# Mutations in an antibody Fv directed at a bacterial ATP-binding protein

Target, a bacterial ATP-binding protein: MSEAGKLYFLCGKMAAGKSTLARELAQRGAAILLVQDEWLEHLFPDDIVDVPAFAKFSARLRAALTDHICTLLSRGTSVVLDFPGNTRTQRAWFRELLKRAKADHELHFIDAPDELCKAQLRDRSRHLAVGTPWTTDAEFDAITKFFQPPTADEGFNVIRCQRAQGAGDDRREGSATRPIQNTDEPV

Starting Fv, with heavy and light chains each numbered sequentially: VH: EVQLVESGGGLVQPKGSLKLSCAASGFTFSDYFMNWVRQAPGKGLEWVARILIKKNNYATYYADSVKDRFTISRDDSQSMLYLQMNNLKTEDTAMYYCVREKIVRLGSVNYLYFDYWGQGTLVTVSA VL: DIQMTQSTSSLSASLGDRVTISCRASQDIENYLNWYQQKPDGTVKVLIYYTAILLSGVPSRFSGSGSGTDYSLTISNLEQEDIATYFCQQILALPFTFGGGTKLEIK

Computed backbone of the complex, before any changes:
Amino acid sequence: MSEAGKLYFLCGKMAAGKSTLARELAQRGAAILLVQDEWLEHLFPDDIVDVPAFAKFSARLRAALTDHICTLLSRGTSVVLDFPGNTRTQRAWFRELLKRAKADHELHFIDAPDELCKAQLRDRSRHLAVGTPWTTDAEFDAITKFFQPPTADEGFNVIRCQRAQGAGDDRREGSATRPIQNTDEPV
Amino acid sequence: EVQLVESGGGLVQPKGSLKLSCAASGFTFSDYFMNWVRQAPGKGLEWVARILIKKNNYATYYADSVKDRFTISRDDSQSMLYLQMNNLKTEDTAMYYCVREKIVRLGSVNYLYFDYWGQGTLVTVSA
Amino acid sequence: DIQMTQSTSSLSASLGDRVTISCRASQDIENYLNWYQQKPDGTVKVLIYYTAILLSGVPSRFSGSGSGTDYSLTISNLEQEDIATYFCQQILALPFTFGGGTKLEIK
């Protein structure tokens, strides 16, 4: 009898280091890495123009990948999902996958202070071409109000990664792949 | 300086037609999604129509109240936005605003608000 | 369609007052909400996006708050130039609906 693969998925504030950890997990676990933002950019490069379009196309992507992910896991192939996992609603899809595939899992929670995440966002902006949009501290704070850390009643196997001030050199965050069709002048 | 100047409003009878124009200046018009918003006398704001840019094949969107009667279009070479209004009804009486859509990036999402509004052009539909 | 309700259509206040304008959505709009100001001359500008982020050049006496279905705009230390009608707008879904407006007058 073959062992089922393991499903890895992540939770952490913007610029906490999720995409770097996802790549590390895939390499160490010999797992297939799936990155939502890369799939959306390749499939829908000009279509995700606003909030309604993002909701529509991200749901289509998840629906299209569900059976494939479950088949990979059932055949003994591990999968890392660099997909949104910061809210209970977002994590519900991961639970659906686990239930269908009867797979083992790890939820990697990168627990980083807000000041570290903001500093990493500002540092990333230094490497962007002039005029490229980036997330301000005010925008970070607004988005972070939706962050829901995992709780015990969700029943996930949580692997906590505590991040300390000044430890971050993570330059990849999955949210940065979509072009902005309208730009403001830099401050 | 961003400017949006509407024209083409006036008095028209029910079932009549009008074409509104909006002259844009002070920005690269072809880079911006554009909208029409209307305000009936003494009433609130109602979104009417939206047009995207060349990259998006000039996709258009309409409020149900105007669908199949109104057509939004643009001429990027002249920096002009248009609203063709057919089969007009008394409830179409309003000030019509030309509106620029601003997109900002919030995490994974392209967020929008209407950052520049024209002064409006008045359309009166009266028997 | 998502309906946006501003239950107070008109509001009078004195200079220096703190004023709160309410906006309710017919469903959870996930903070995808903007606030606009329409001056008596008809000029419209955006004040706030994503519930609470002030546009550049908007006085700090303006603030926005809320979540889910319930949102508000607060003006602290009311000034003469704040005489206007204030509209909320949701952008979670097309059509991008506005509230009915709250007209603010100085006593």

All structures and binding changes were predicted computationally, and none was measured.

## Heavy CDR3 and its surroundings

The first mutant combined heavy Y32N, I53S, G107H and Y113R. Heavy G107 had grazed target M14, T135 and I143, while the other three had no consistent contact. This variant showed greatly reduced predicted binding, so the starting design remained the parent. Heavy H107 rested against target M14, heavy L52 left target V49, and heavy E101 approached the like charge of target D50. A side chain in place of glycine may have strained the loop, but no mutation could be singled out.

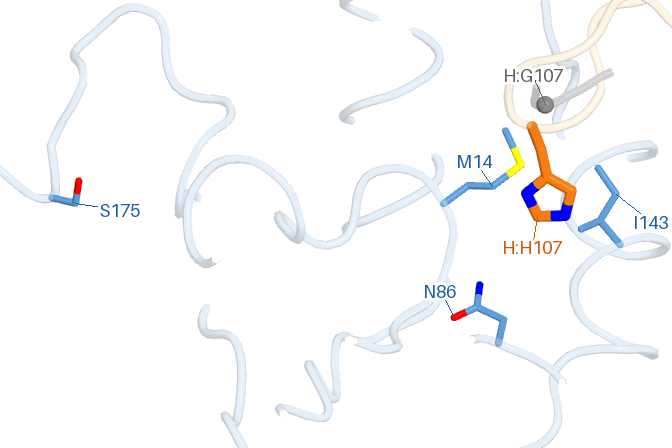
Heavy G107H near target M14, N86 and I143, with the old residue in gray, the new one in orange and target residues in blue. Here and below, any dashes link polar atoms that lie close in one sampled model; some don't hold up in repeat predictions, and the text doesn't count them.

Heavy R105L replaced an arginine that lightly touched target E139 and I180. Set against the parent, the predicted affinity came out about even, and the mutant was not kept. The leucine brushed target P133, T135 and P179, and the lost positive charge had apparently contributed little.

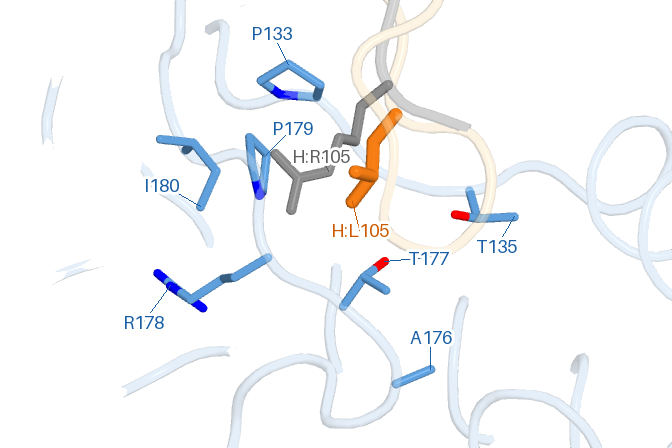
Heavy R105L near target P133, T135, P179 and I180.

Heavy E101D shortened an acidic side chain that had no regular target contact. For this binder, the modelled association was on par with the parent, which was retained. The aspartate likewise stayed clear of the target, consistent with a neutral exchange.

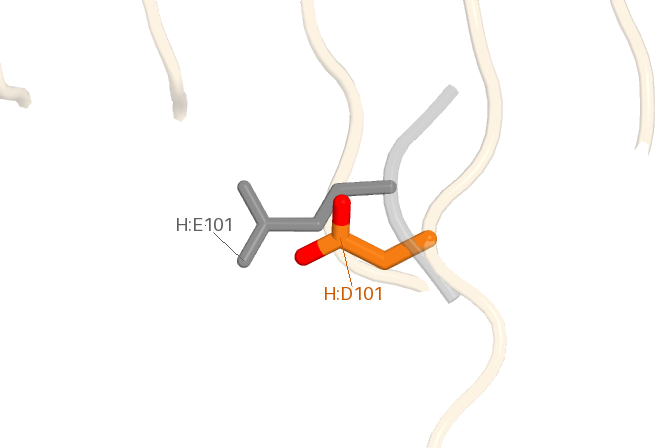
Heavy E101D, with no target residue close enough to be shown.

Heavy S108D was paired with light E30T. The serine had lain against target F54, and the glutamate had no lasting contact. The pair was predicted to bind neither more tightly nor more loosely than the parent and was set aside. Heavy D108 kept the F54 contact but sat near the similarly charged target D37, at no evident net cost. Light T30 remained unengaged.

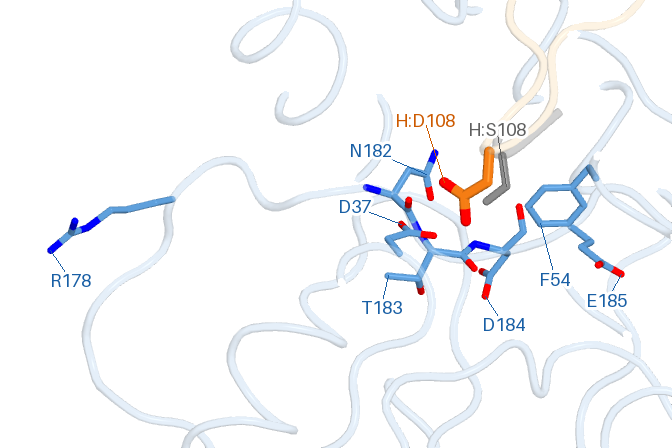
Heavy S108D near target D37 and F54.

Light Y49V altered a framework tyrosine that hydrogen-bonded to target E139. With this mutation, the complex was expected to be less stable than the parent's, and the tyrosine stayed. The valine made no persistent contact, and in a shifted pose heavy V109 moved from target V51 and F54 to I143, while heavy N110 lost its backbone bond to target V51. The tyrosine's reach and hydroxyl, both absent in valine, probably helped orient the Fv.

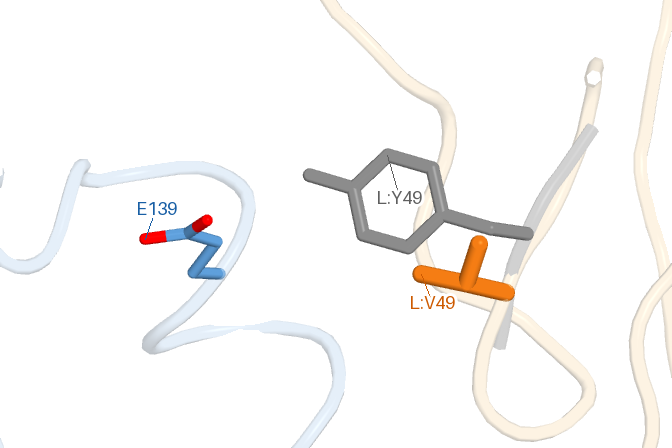
Light Y49V beside target E139.

Heavy I103L and R105K changed residues with only glancing contacts, the isoleucine to target V49 and the arginine to target E139 and I180. The variant showed essentially unchanged computed binding and was not adopted. The pose moved, with heavy L103 still skimming V49 and heavy K105 settling on target P133, a contact that brought no apparent net benefit.

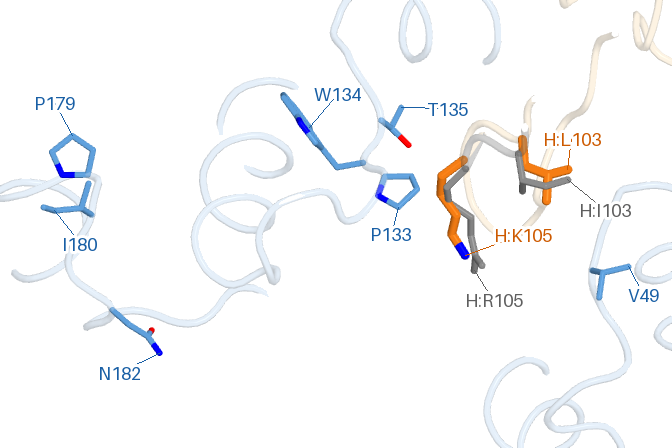
Heavy R105K and I103L near target V49, P133, W134 and T135.

## Light CDR2 and the heavy-chain loops

The next mutant carried heavy R105L and Y111S with light N31A and A52I. Light N31 had packed against target F146, heavy R105 had grazed target E139 and I180, and the other two had no regular partner. Its predicted affinity came out ahead, and it became the parent.

In the altered pose, light I52 lay against target A142, K145 and F146, and light A31 retained F146. Heavy L105 brushed target P133–T135 and E139, and heavy S111 brushed target V51. Heavy N110 gained a hydrogen bond to the backbone of target V49, although heavy L52 left that residue and heavy E101 neared target D50. Added nonpolar packing on the helix by light I52 was a plausible cause, but only heavy R105L had been tested alone, with little effect.

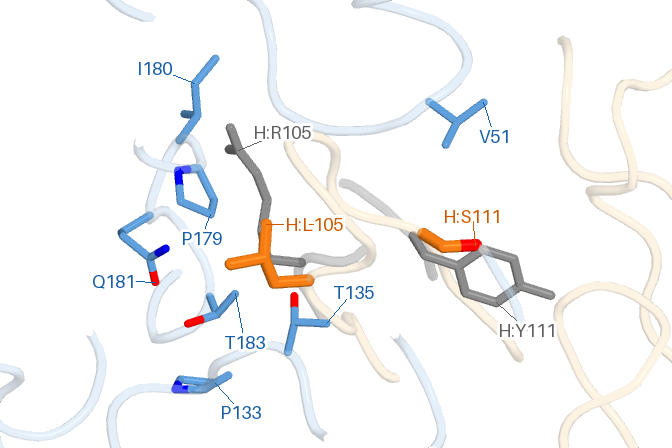
Heavy R105L and Y111S near target V51, P133 and T135.

Heavy I103L was then made alone, at an isoleucine that now had no consistent contact. Its modelled association was strongly disfavored relative to the parent, and it was rejected. The leucine skimmed target V49, I180 and Q181. As the pose changed, heavy R50 and L52 gained contacts at V49, but heavy V109 lost target V51 and F54. Since the mutation had been tolerated alongside heavy R105K, its effect seemed to depend on the surrounding sequence.

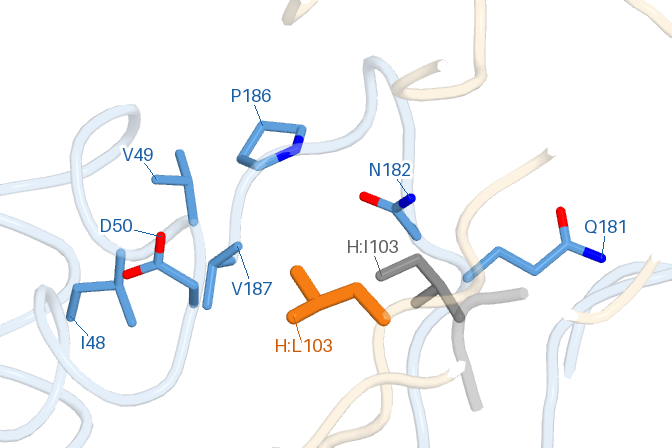
Heavy I103L near target I48, V49, D50 and Q181.

Heavy F33R and light Y50S removed two aromatic rings, the first resting on target V49 and the second on target A142, I143 and F146. The pair was predicted to make a looser binder than the parent and was dropped. In a displaced pose, heavy R33 packed against V49, hydrogen-bonded to its backbone and formed a salt bridge with target D50, which heavy L112 released. Light S50 scarcely reached A142. The new polar bonds may not have compensated for uncovering the nonpolar helix surface.

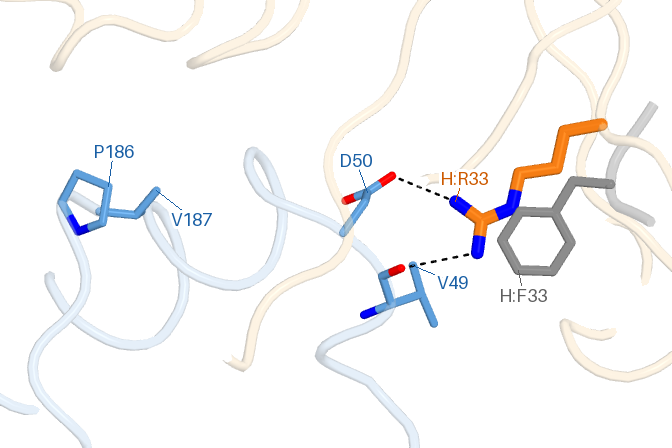
Heavy F33R beside target V49 and D50.

Heavy L112P was combined with light I53L, at residues that had contacted target D50 and A142, respectively. With both mutations, the complex was expected to be more stable, and this mutant became the parent. Light L53 spread across target A138, E139 and A142, while heavy P112 only grazed D50. Heavy L52 regained target V49, and the backbone of heavy L105 bonded to target T135. Leucine may have fitted the helix better, or proline may have stiffened heavy CDR3; their effects were not separated.

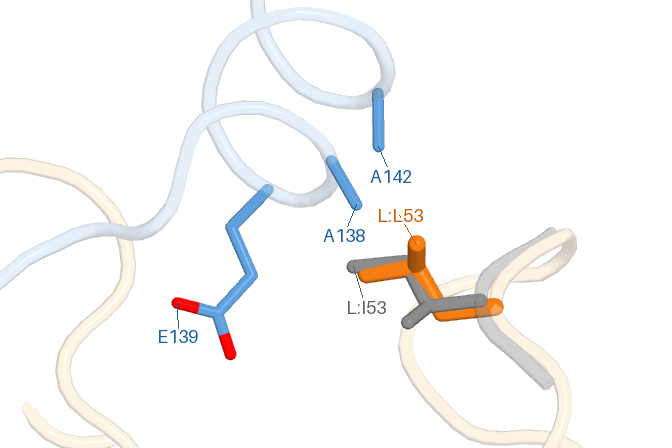
Light I53L beside target A138, E139 and A142.

## The surface around target D50 and V51

Heavy G107D was introduced with light Y32S, Y50T and I91V. The glycine backbone had bonded to target T135, light Y32 and I91 had packed against target V51, and light Y50 had covered target A142, I143 and F146. The variant showed sharply reduced predicted binding and was discarded. No reliable pose emerged, so new contacts could not be assigned. Shrinking three packing residues while adding a charge probably disturbed too much at once.

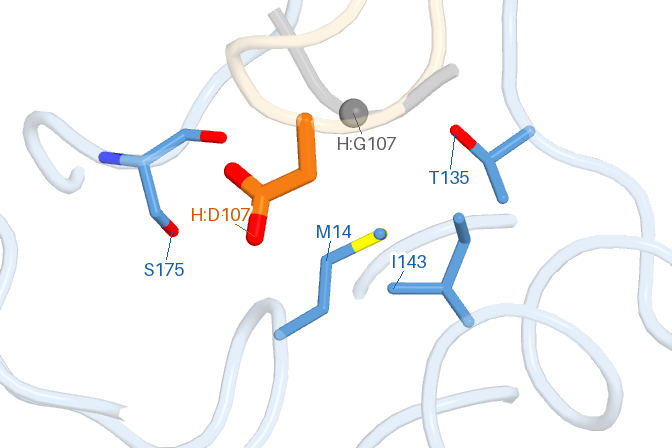
Heavy G107D near target M14, T135 and I143.

Light A31S and Y32V changed residues resting on target F146 and V51, respectively. The computed affinity came out far behind that of the parent, which was retained. Light S31 still met F146, but light V32 hardly reached V51. The Fv moved, and the bond from heavy G107 to target T135 broke. Loss of the ring against V51 seemed the likelier cause, though it was not tested alone.

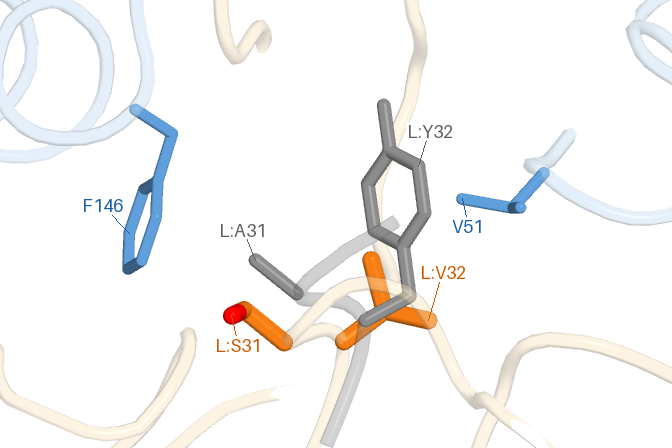
Light A31S and Y32V beside target F146 and V51.

Heavy E101T replaced a glutamate that, in this parent, lay close to target D50. The modelled association was favored over the parent's, and the mutation was carried forward. The threonine had no regular contact itself, but heavy P112 now packed against D50 and light L94 against target P52. Relief of repulsion between the carboxylates probably let the surfaces close, consistent with the earlier lack of benefit from heavy E101D, which preserved the charge.

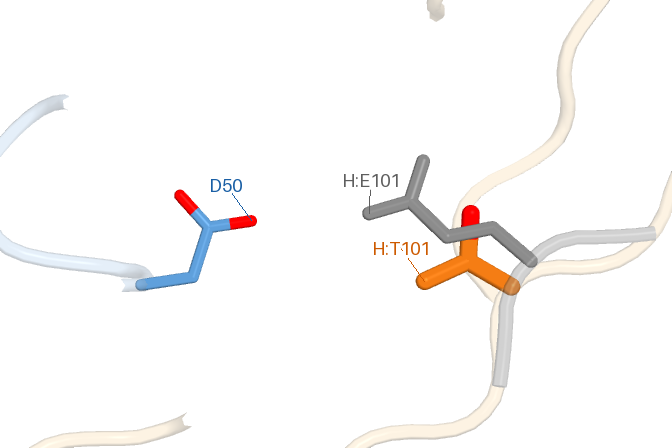
Heavy E101T near target D50.

## The target loop and helix from P133 to F146

Light L53Y exchanged the leucine lying across target A138, E139 and A142 for a larger, aromatic residue. It was predicted to make a much looser binder than the parent and was not kept. The tyrosine retained only a marginal contact with E139. In the changed pose, heavy G107 lost target T135 and heavy N110 lost target V49 and D50, despite new hydrogen bonds elsewhere. The site apparently suited an aliphatic side chain better than a rigid ring.

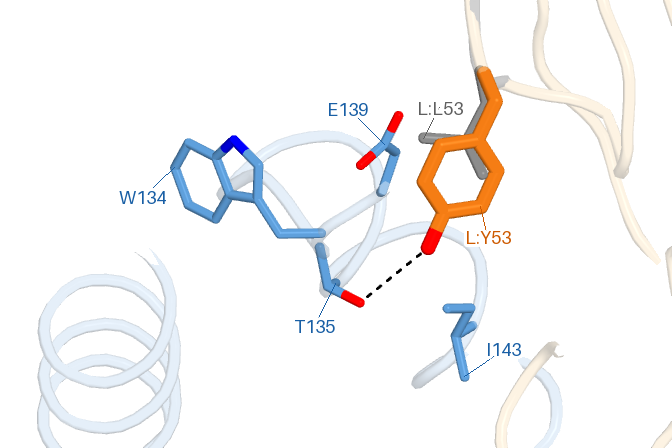
Light L53Y near target W134, T135, E139 and I143, with the parent superposed on the new pose.

Heavy L106F and light L53F replaced two leucines, the first contacting target E139 and the second target A138, E139 and A142. With both, the complex was expected to be far less stable, so the parent stood. Light F53 kept the same partners and heavy F106 added target I143. However, the Fv shifted, separating heavy L105 from its bond to target T135, heavy N110 from target D50, and light Y50 from I143. Either ring may have made room for itself at the expense of other contacts.

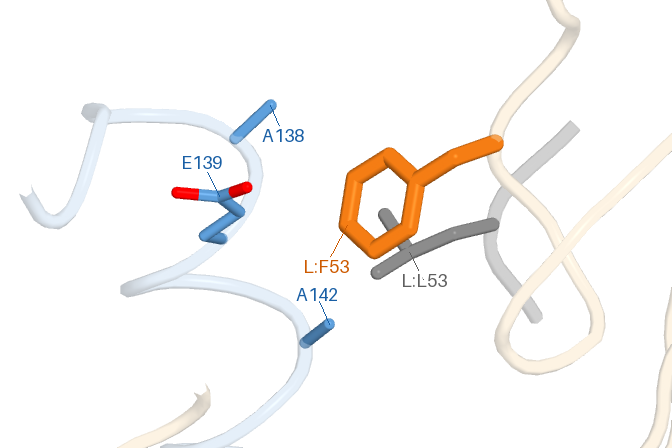
Light L53F beside target A138, E139 and A142.

Heavy R50Y, S108T and S111L were combined with light Y50M. Heavy R50 had formed a salt bridge with target D50, the serines had brushed target D37 and V51, and light Y50 had covered target A142, I143 and F146. The variant showed reduced computed binding and was set aside. Heavy Y50 offered D50 only a hydrogen bond, light M50 retained only F146, and heavy T108 and L111 remained peripheral. Heavy N110 and light I91 also lost contacts. The missing charge pair and the thinner helix coverage could each have contributed.

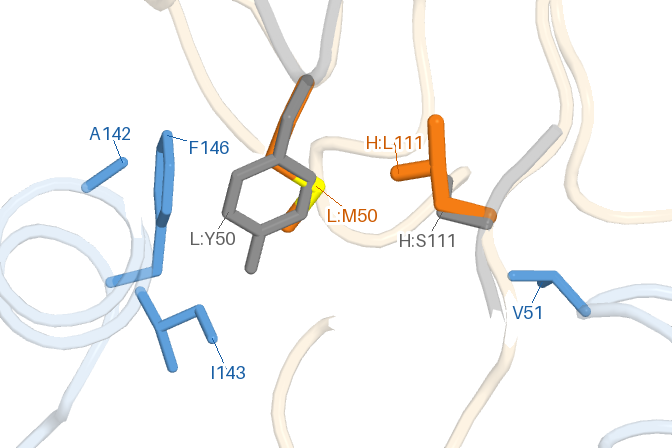
Light Y50M and heavy S111L near target V51, A142, I143 and F146.

Heavy L105Y and G107L altered two residues whose backbones bonded to target T135, with the leucine also packing against target P133 and W134. The predicted affinity came out far behind the parent's, and the mutant was rejected. In a rearranged pose, heavy Y105 met target T177, heavy L107 met target F146, and both T135 bonds were gone. The extra bulk probably kept the loop from lying against T135, though either mutation might have been responsible.

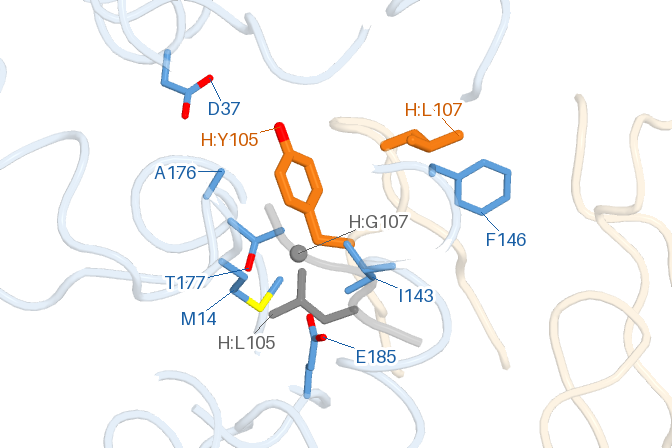
Heavy L105Y and G107L near target M14, I143, F146 and T177.

## The interface as a whole

The best design carried heavy E101T, R105L, Y111S and L112P with light N31A, A52I and I53L. It had a confidently modelled interface and was predicted to bind far better than the starting Fv.

Final design: VH: EVQLVESGGGLVQPKGSLKLSCAASGFTFSDYFMNWVRQAPGKGLEWVARILIKKNNYATYYADSVKDRFTISRDDSQSMLYLQMNNLKTEDTAMYYCVRTKIVLLGSVNSPYFDYWGQGTLVTVSA VL: DIQMTQSTSSLSASLGDRVTISCRASQDIEAYLNWYQQKPDGTVKVLIYYTILLLSGVPSRFSGSGSGTDYSLTISNLEQEDIATYFCQQILALPFTFGGGTKLEIK

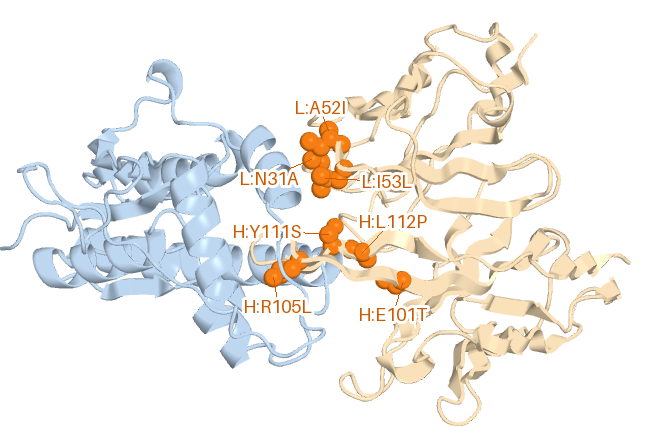
The final complex, with the target in pale blue, the Fv in pale orange and the mutated side chains as orange spheres.

Along target A138–F146, the predictions favored broad nonpolar coverage from the light chain: tyrosine at 50, isoleucine at 52 and leucine at 53, with Y49 hydrogen-bonding to target E139. Around target V49–F54, they favored packing by heavy F33 and V109 and by light Y32 and I91, together with bonds from heavy N110 to the target backbone. Target D50 was best matched by a positive partner at heavy 50 and an uncharged residue at heavy 101. At target T135, the preferred arrangement used backbone bonds from heavy L105 and G107.

The predictions disfavored aromatic rings at light 53, smaller replacements for light Y32, Y49 and Y50, and every substitution tried for heavy G107. Of these, only light Y49V and L53Y were tested singly. Even the conservative heavy I103L was costly in one background, and new contacts generally failed to help when the Fv gave up established ones on these surfaces.